The binder covered a face of the target, an ABM domain-containing protein, where helices bearing aromatic and charged side chains met a loop of arginines and nonpolar residues. It was a 91-residue minibinder that engaged this face mainly through its strands. All structures and changes in binding described here were predicted, and none was measured.

Target sequence: MSPSGEDVLAAYHEASRRMAGTPGLLGNQLMSEVGRPDSYVVVSHWDAWESFETWESGSEHKEQTAPLRAFRDTERARPFEIYRVLAAY

Starting binder sequence: MEFDISKNSVRIGKFRISLWGYEDDDYYEFNLFYKDGDDPAYLAYYTAKKDKNGKFNYKVLGVREEHKDKLSQISEEDIYKAIEILIELNQ

Computed backbone of the complex, before any changes:
């Protein structure tokens, strides 16, 4: 395993700890792409757009997510995507 | 267009440019959102990086081609003005 993978996981845990308790945050996940183990995605789940918008437009998220900042992929065509969950089991 | 300015975001009509992240005073990241009633959209991601001459160079990523009709309603000039305001407020 490369040292960058352990560093990403540690950063994810710290950012998640900082975000804990955010109004409307349902949880988050760190994932890697099957077949591209150095490609990571963090997904957060929110109870409403308004909860996400309040958090994203506020001042606290930058310090909360700071541990992950060094690992962002600036070459990605879509570094930030938002989806509405229509159904889940 | 009239700018509604706060420390972390600038709203221009139906558009909102928000400061997502930064590294020292040299690198900043921004999200561009659109909202018309109950129909929000994420349009693009911007970065601003200071070169060795102290000048910011801007880069846009993840432009949503499916939202061209929304993007045509705001000029790049206004987007970059908002970005510069946010950089100034957060130095």
């Amino acid at each position: 395993m490369s040292p960058s993978g352990e560093d990403v996981l540690a950063a994810y845990h710290e950012a998640s700890r900082r975000m804990a308790g955010t109004p409307g945050l349902l949880g988050n996940q760190l994932m890697s792409e099957v077949g591209r183990p150095d490609s990571y995605v963090v997904v957060s789940h929110w109870d409403a757009w308004e909860s996400f918008e309040t958090w994203e437009s506020g001042s606290e998220h930058k310090e909360q997510t700071a541990p992950l900042r060094a690992f962002r992929d600036t070459e990605r065509a879509r570094p930030f995507e938002i989806y509405r969950v229509l159904a889940a089991y | 267009m009239e700018f509604d300015i706060s420390k972390n975001s600038v709203r221009i009509g139906k558009f909102r440019i928000s400061l997502w992240g930064y590294e020292d005073d040299d690198y900043y990241e921004f999200n561009l959102f659109y909202k018309d009633g109950d129909d929000p959209a994420y349009l693009a991601y911007y970065t601003a990086k200071k070169d060795k001459n102290g000048k910011f160079n801007y880069k846009v990523l993840g432009v949503r081609e499916e939202h061209k009709d929304k993007l045509s309603q705001i000029s790049e000039e206004d987007i970059y003005k908002a970005i510069e305001i946010l950089i100034e407020l957060n130095q």

At the start, binder Trp20, Phe33 and Tyr42 lay across a patch that included target Trp49, Trp55, Phe80 and Ile82. Binder Arg11, Arg16 and Lys35 paired with an acidic cluster, target Glu50, Glu53 and Glu56. Each variant was made from the best design so far, the incumbent, and compared with it.

S9A/R64Q ranked far higher than the starting design and became the incumbent. Binder Arg64, in a loop, had hydrogen-bonded to the backbone of target Phe80 but sat against the like-charged target Arg78. Gln64 only grazed target Arg78 and Glu81, while binder Tyr42 and Gly62 gained backbone hydrogen bonds to that arginine. Relief of repulsion was a plausible cause, although the strand 2 swap, which kept a faint contact with target Ser57, was not tested separately.

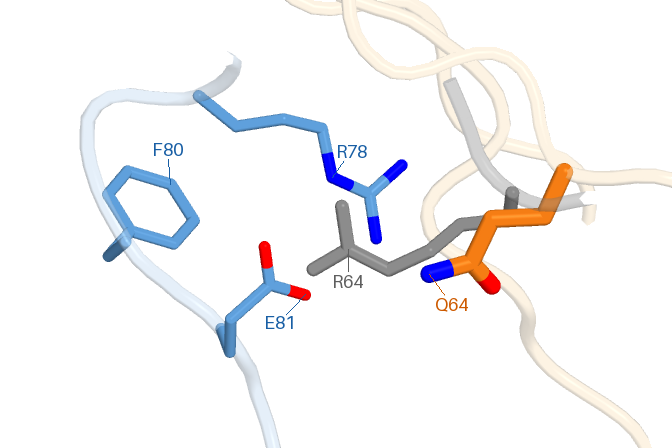
R64Q is shown with the old side chain gray, the new one orange, and target Arg78, Phe80 and Glu81 blue. Each close-up shows one of several predicted models, with close polar atoms joined by dashes; the discussion ignores those that don't recur across predictions.

Y22F/E29D/N31E/D38N scored far below the incumbent and yielded no reliable binding pose. Binder Asn31, on strand 4, had hydrogen-bonded to target Glu56 and rested on target Phe80. A glutamate there may have been repelled by the target acid, but the other swaps could also have contributed.

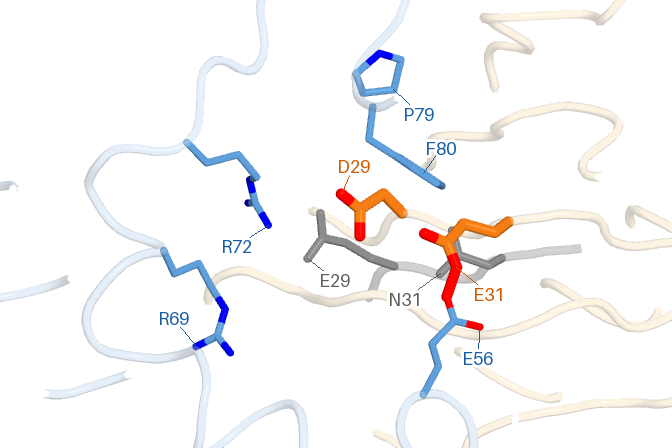
N31E and E29D are shown with target Glu56, Arg72 and Phe80.

R11Y/F33V was a much poorer predicted binder and could not be placed with confidence. Binder Arg11 had formed a salt bridge with target Glu53, and binder Phe33 had reached target Trp49, Phe52, Phe80 and Ile82. Tyrosine lacked the charge, and valine was probably too short to span that patch.

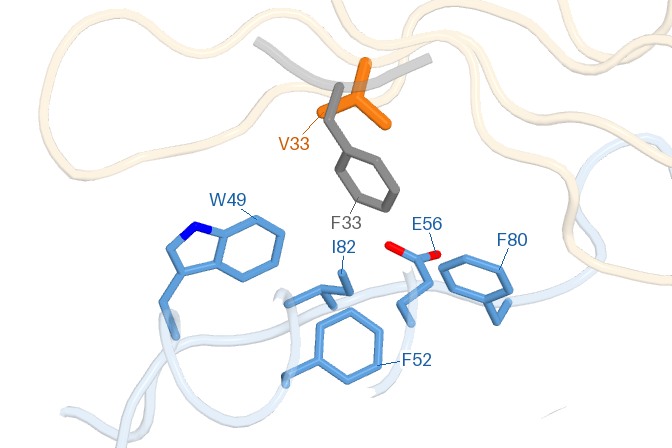
F33V is shown among target Trp49, Phe52, Phe80 and Ile82.

F3L/S18T/E23D/V60I ranked about level with the incumbent and was not adopted. On strand 3, Thr18 kept the hydrogen bond to target Glu56 and added packing there and on target Ser57, while Asp23 gained salt bridges to target Arg69 and Arg72. Losses elsewhere, including the bridge from binder Arg11 to target Glu53, may have offset these gains. Binder positions 3 and 60 made no lasting target contact.

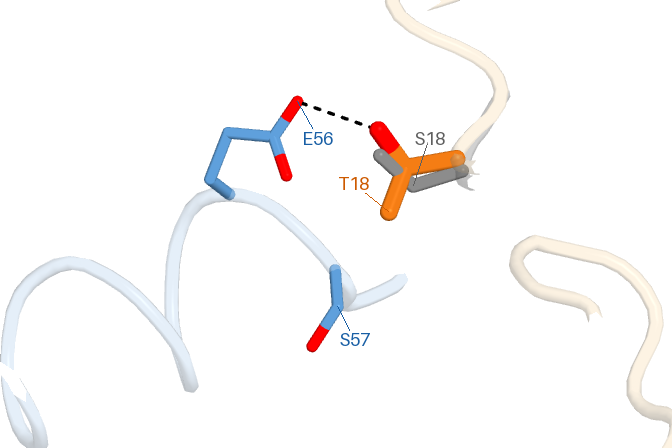
S18T is shown beside target Glu56 and Ser57.

P40E/Y45W ranked far lower, with no dependable pose. Both sites lay on strand 5, where Pro40 had met target Trp49 and Tyr45 had met target Arg78 and Pro79. A charge against the target tryptophan, or a bulkier ring against the loop, could have spoiled the fit.

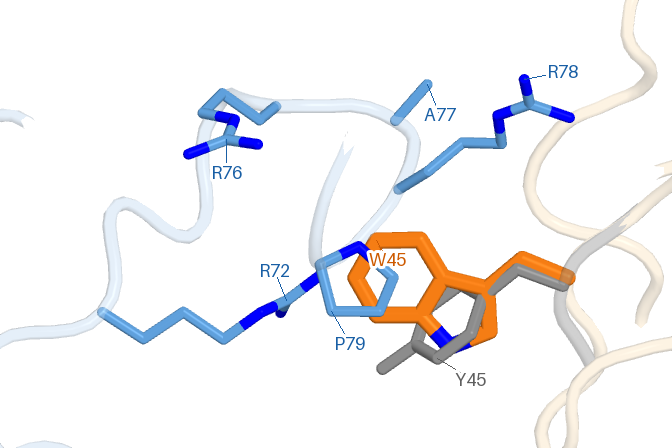
Y45W, laid onto the earlier design's pose, is shown with target Arg72, Arg78 and Pro79.

F33D/L43F also scored far below the incumbent, and its placement was uncertain. Binder Leu43 had only brushed target Arg78, whereas binder Phe33 had sat among the target's aromatic rings. Burying a carboxylate there was the likelier liability, since charged groups are costly to strip of water.

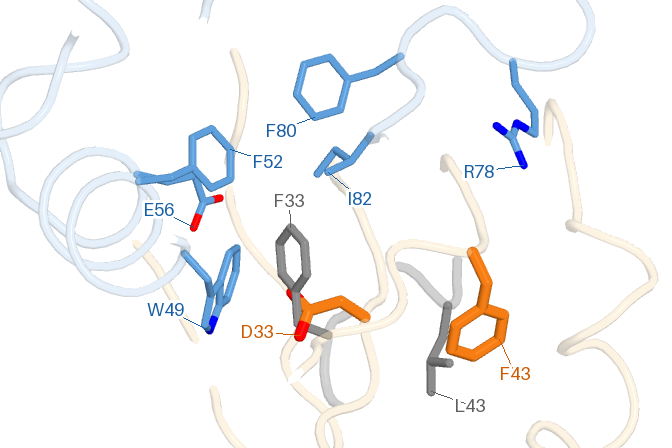
F33D and L43F are shown with target Trp49, Phe52, Arg78 and Phe80.

N8Y/S18N/W20D/P40S gave a much poorer predicted binder without a credible pose. Every swap altered an interface residue, but the most drastic fell on strand 3, where Trp20 had lain against target Trp55, Glu56, His61, Pro79 and Phe80. A small acid probably could not replace that broad ring.

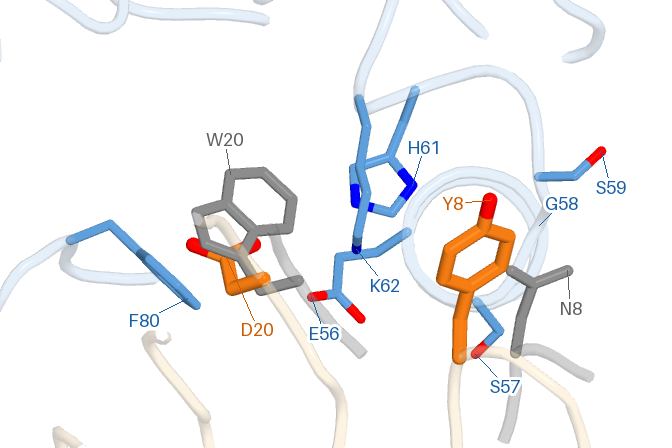
W20D and N8Y are shown with target Glu56, Ser59, His61 and Phe80.

With N8S/Y45L, the design ranked far lower. Binder Asn8 had touched target Gly58 and Ser59 and hydrogen-bonded to target Lys62. Ser8 instead bonded to the backbone of target Ser57 and Gly58, and its neighbours gained contacts nearby. Binder Leu45 kept target Pro79 but lost target Arg78. Binder Arg16 also lost its bridge to target Glu53, and binder Trp20 its contact with target Trp55, suggesting that the new loop contacts came at the expense of central ones.

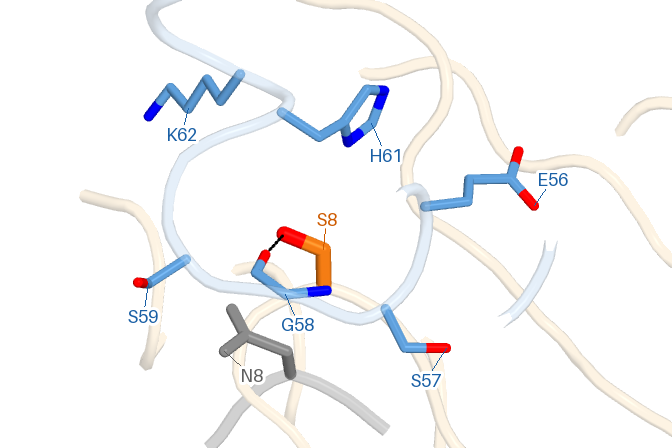
N8S is shown near target Ser57, Gly58, Ser59 and Lys62.

N31D/A44T scored below the incumbent. Binder Asp31 still rested on target Phe80, but it set a negative charge beside target Glu56, where the amide had made a hydrogen bond. That repulsion was a likely cause, although binder Tyr45 also lost its packing on target Arg78, which Thr44, like the alanine before it, scarcely reached.

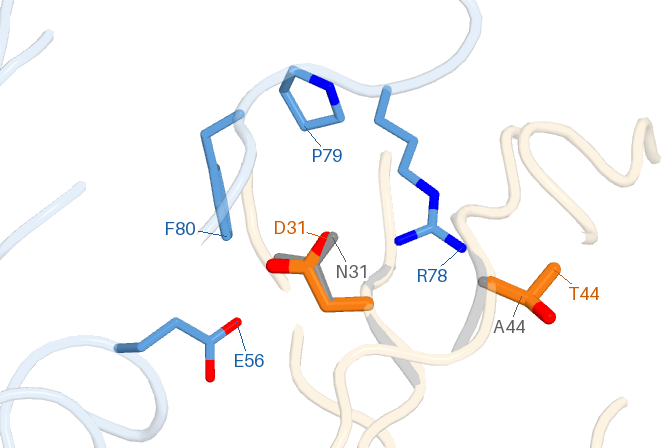
N31D and A44T are shown with target Glu56, Arg78 and Phe80.

R16N/A44I ranked far lower and had no trustworthy pose. From strand 3, Arg16 had bridged target Glu53 and Glu56, which a short, neutral asparagine was unlikely to do. Added bulk at binder position 44, near target Arg78, may have mattered too.

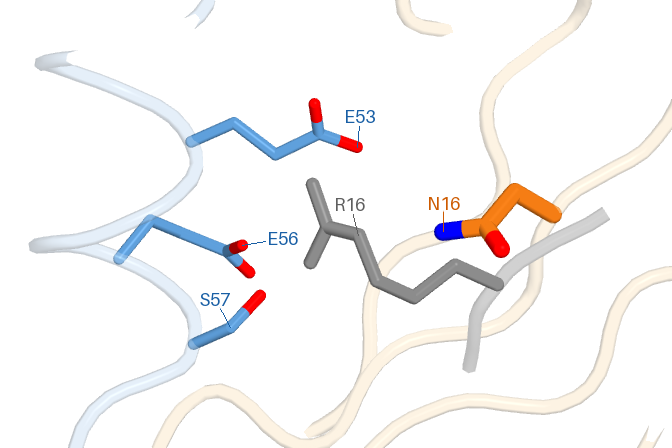
R16N is shown with target Glu53, Glu56 and Ser57.

M1Q/F3W/L19W/G21D was a better predicted binder and became the incumbent, carrying S9A/R64Q with it. On strand 3, Asp21 formed a salt bridge with target Arg69, which glycine had hardly touched. Binder Trp19 kept leucine's packing and backbone hydrogen bond with target Lys62, and binder positions 1 and 3 stayed off the interface. The new charge pair was the most evident explanation, though no variant isolated it.

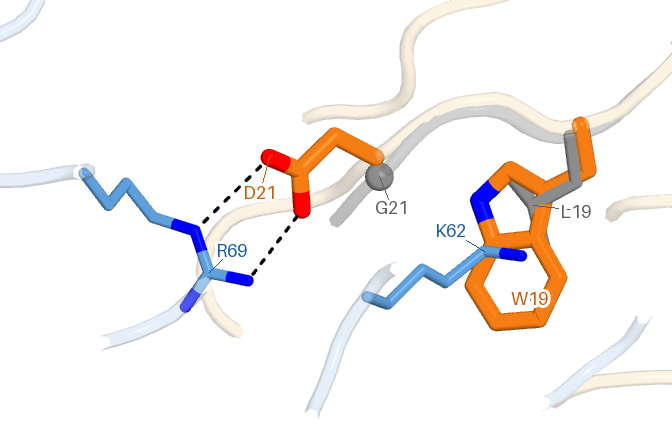
L19W and G21D are shown with target Lys62 and Arg69.

N31S/A44M scored far below the new incumbent, and no pose could be trusted. Serine may have been too short to keep binder Asn31's hydrogen bond to target Glu56, or methionine may have crowded target Arg78.

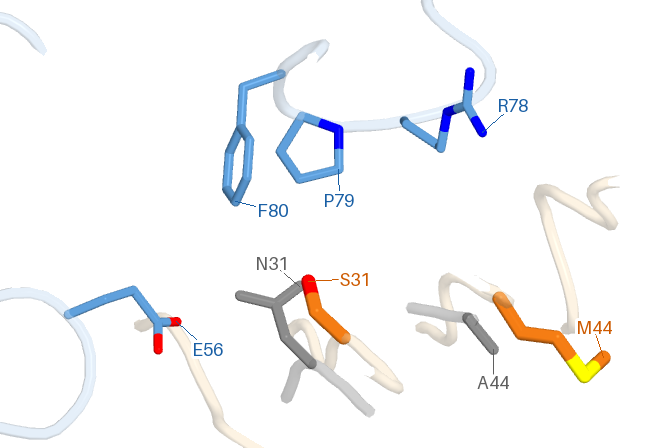
N31S and A44M are shown with target Glu56, Arg78 and Phe80.

W20Y/Y27E ranked far lower. Binder Tyr20 retained most of tryptophan's partners but no longer reached target Trp55. Binder Glu27 lost tyrosine's light contact with target Arg72 and formed no salt bridge in its place, while binder Lys35 lost its bridge to target Glu53. The result suggested that ring size mattered at position 20.

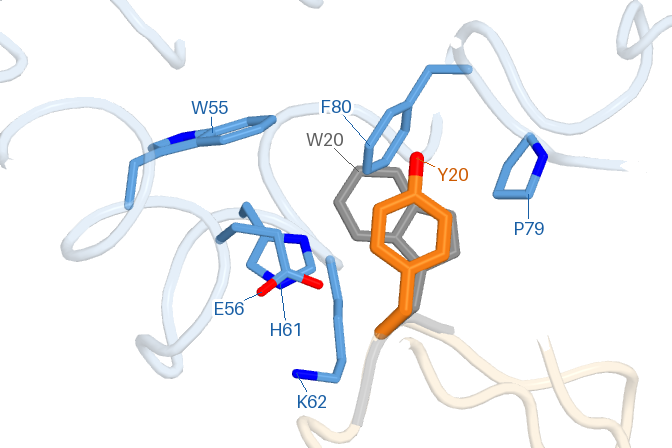
W20Y is shown among target Trp55, His61, Pro79 and Phe80.

S18N/W19Y/W20Y/L61Y was a much poorer predicted binder, with an unresolved pose. It changed consecutive strand 3 residues that had engaged target Glu56, Lys62 and Trp55, and enlarged a residue near target Ala77. The smaller ring at position 20 was again a suspect.

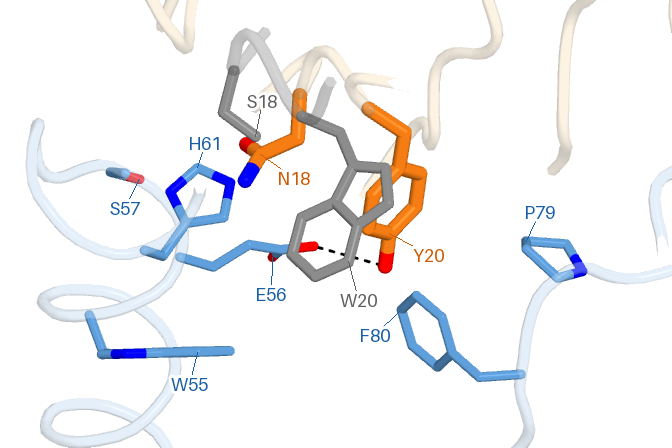
W20Y and S18N are shown with target Trp55, Glu56 and Ser57.

N31R/Y45W fell far below the incumbent and could not be positioned reliably. Arginine complemented the charge of target Glu56 but was perhaps too long for the asparagine's site. Tryptophan lacked the hydroxyl of binder Tyr45, which in this incumbent hydrogen-bonded to target Arg72.

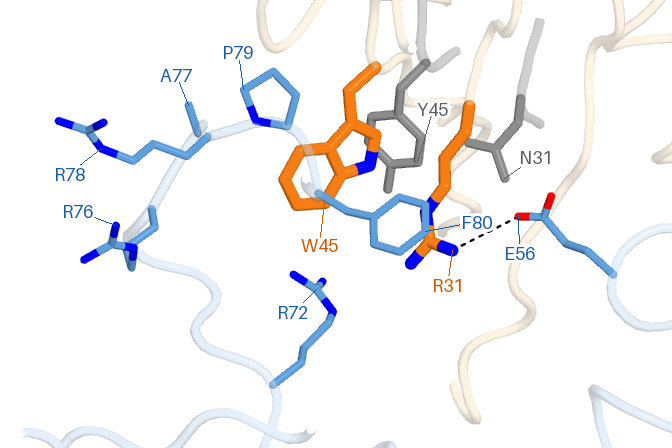
Y45W and N31R are shown with target Glu56, Arg72 and Pro79.

N31H/Y42Q/Y45R/G62L ranked far lower, again without a settled pose. Binder Tyr42, Tyr45 and Gly62 had all held target Arg78. Removing the rings, adding a like charge and restricting the glycine's flexible backbone could each have disturbed that arrangement.

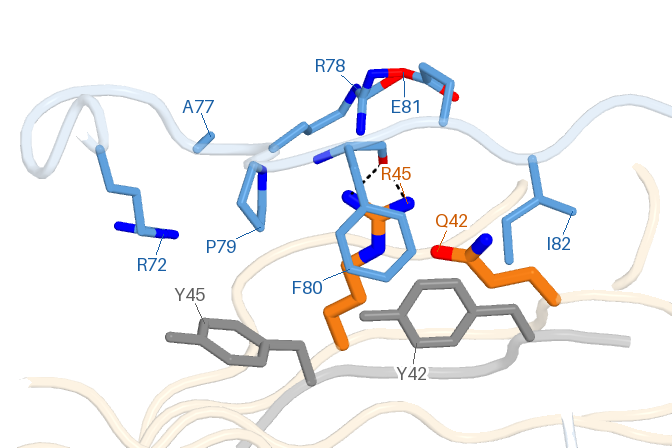
Y45R and Y42Q are shown with target Arg72, Arg78, Phe80 and Ile82.

S18Y/Y42G scored far below the incumbent and gave no convincing complex. Glycine removed the strand 5 ring that had covered target Arg78, Phe80 and Ile82, while tyrosine probably overfilled the serine's place beside target Glu56.

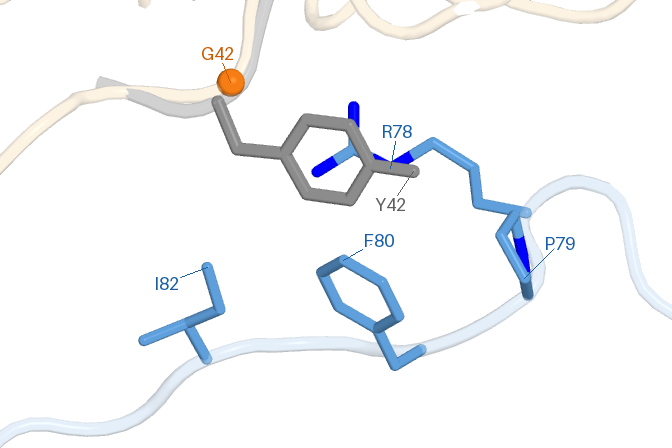
Y42G, laid onto the earlier design's pose, is shown with target Arg78, Phe80 and Ile82.

F33H/Y42E produced a much poorer predicted binder of uncertain placement. Both original rings had lain on target Phe80 and Ile82, a nonpolar surface presumably ill suited to polar histidine and charged glutamate.

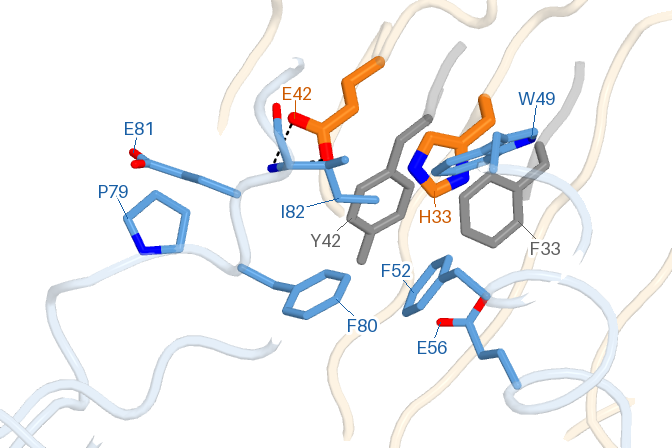
F33H and Y42E are shown with target Trp49, Phe80 and Ile82.

R11K/W20Y/N31S/L61I ranked far lower. Despite keeping the charge, binder Lys11 lost the bridge to target Glu53, and Ser31 lost the hydrogen bond to target Glu56. Binder Tyr20 left target Trp55, Glu56 and His61, resting only on target Arg72, Pro79 and Phe80. Binder Ile61 gained packing on target Ala77, apparently too little to make up for the contacts lost along the helices.

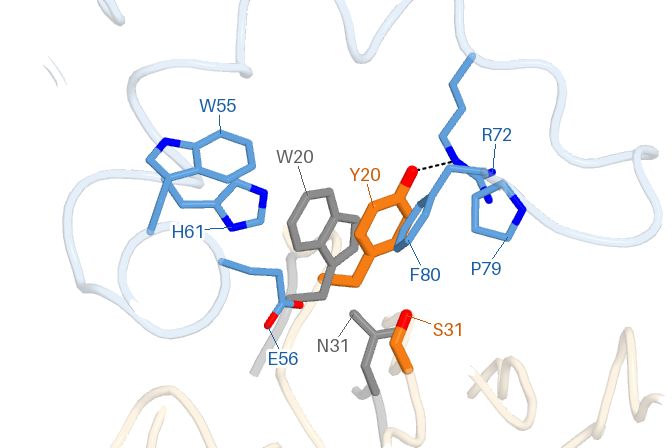
W20Y and N31S are shown with target Trp55, Glu56, Arg72 and Phe80.

The best design overall carried M1Q/F3W/S9A/L19W/G21D/R64Q. It ranked far higher than the start, and its interface was predicted with confidence.

Final binder sequence: QEWDISKNAVRIGKFRISWWDYEDDDYYEFNLFYKDGDDPAYLAYYTAKKDKNGKFNYKVLGVQEEHKDKLSQISEEDIYKAIEILIELNQ

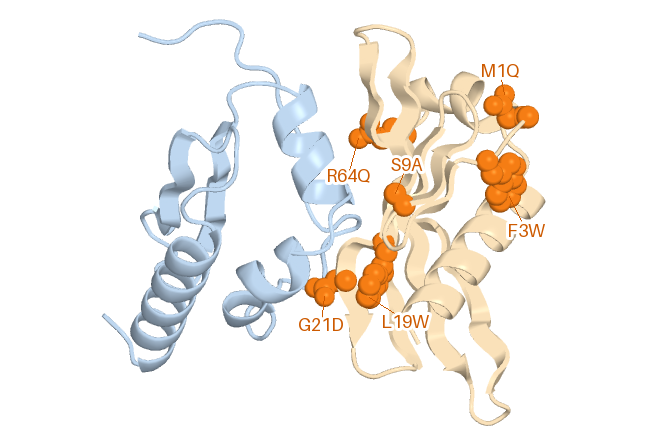
The final complex is shown with the target pale blue, the binder pale orange, and side chains that differ from the start as orange spheres.

The predictions favored a binder with an aromatic centre: Trp20 reaching target Trp55 and His61, Phe33 and Tyr42 covering target Phe80 and Ile82, and Tyr45 against target Arg78 and Pro79. Target Glu56 suited compact, neutral hydrogen-bond donors, namely binder Asn31 and Ser18, with threonine apparently tolerated at 18. Around this centre, they favored complementary charge, with binder Arg11, Arg16 and Lys35 facing the acidic helix, and binder Asp21 and Glu29 facing target Arg69 and Arg72. Near target Arg78, the preferred binder had glycine at 62 and neutral glutamine at 64.

Because swaps always came in groups, these preferences remained inferences for any single position. Taken together, the predictions argued against shrinking the central rings or making them polar, enlarging binder Tyr45, replacing binder Asn31 or the bridging arginines, and placing a like charge beside target Glu56 or Arg78.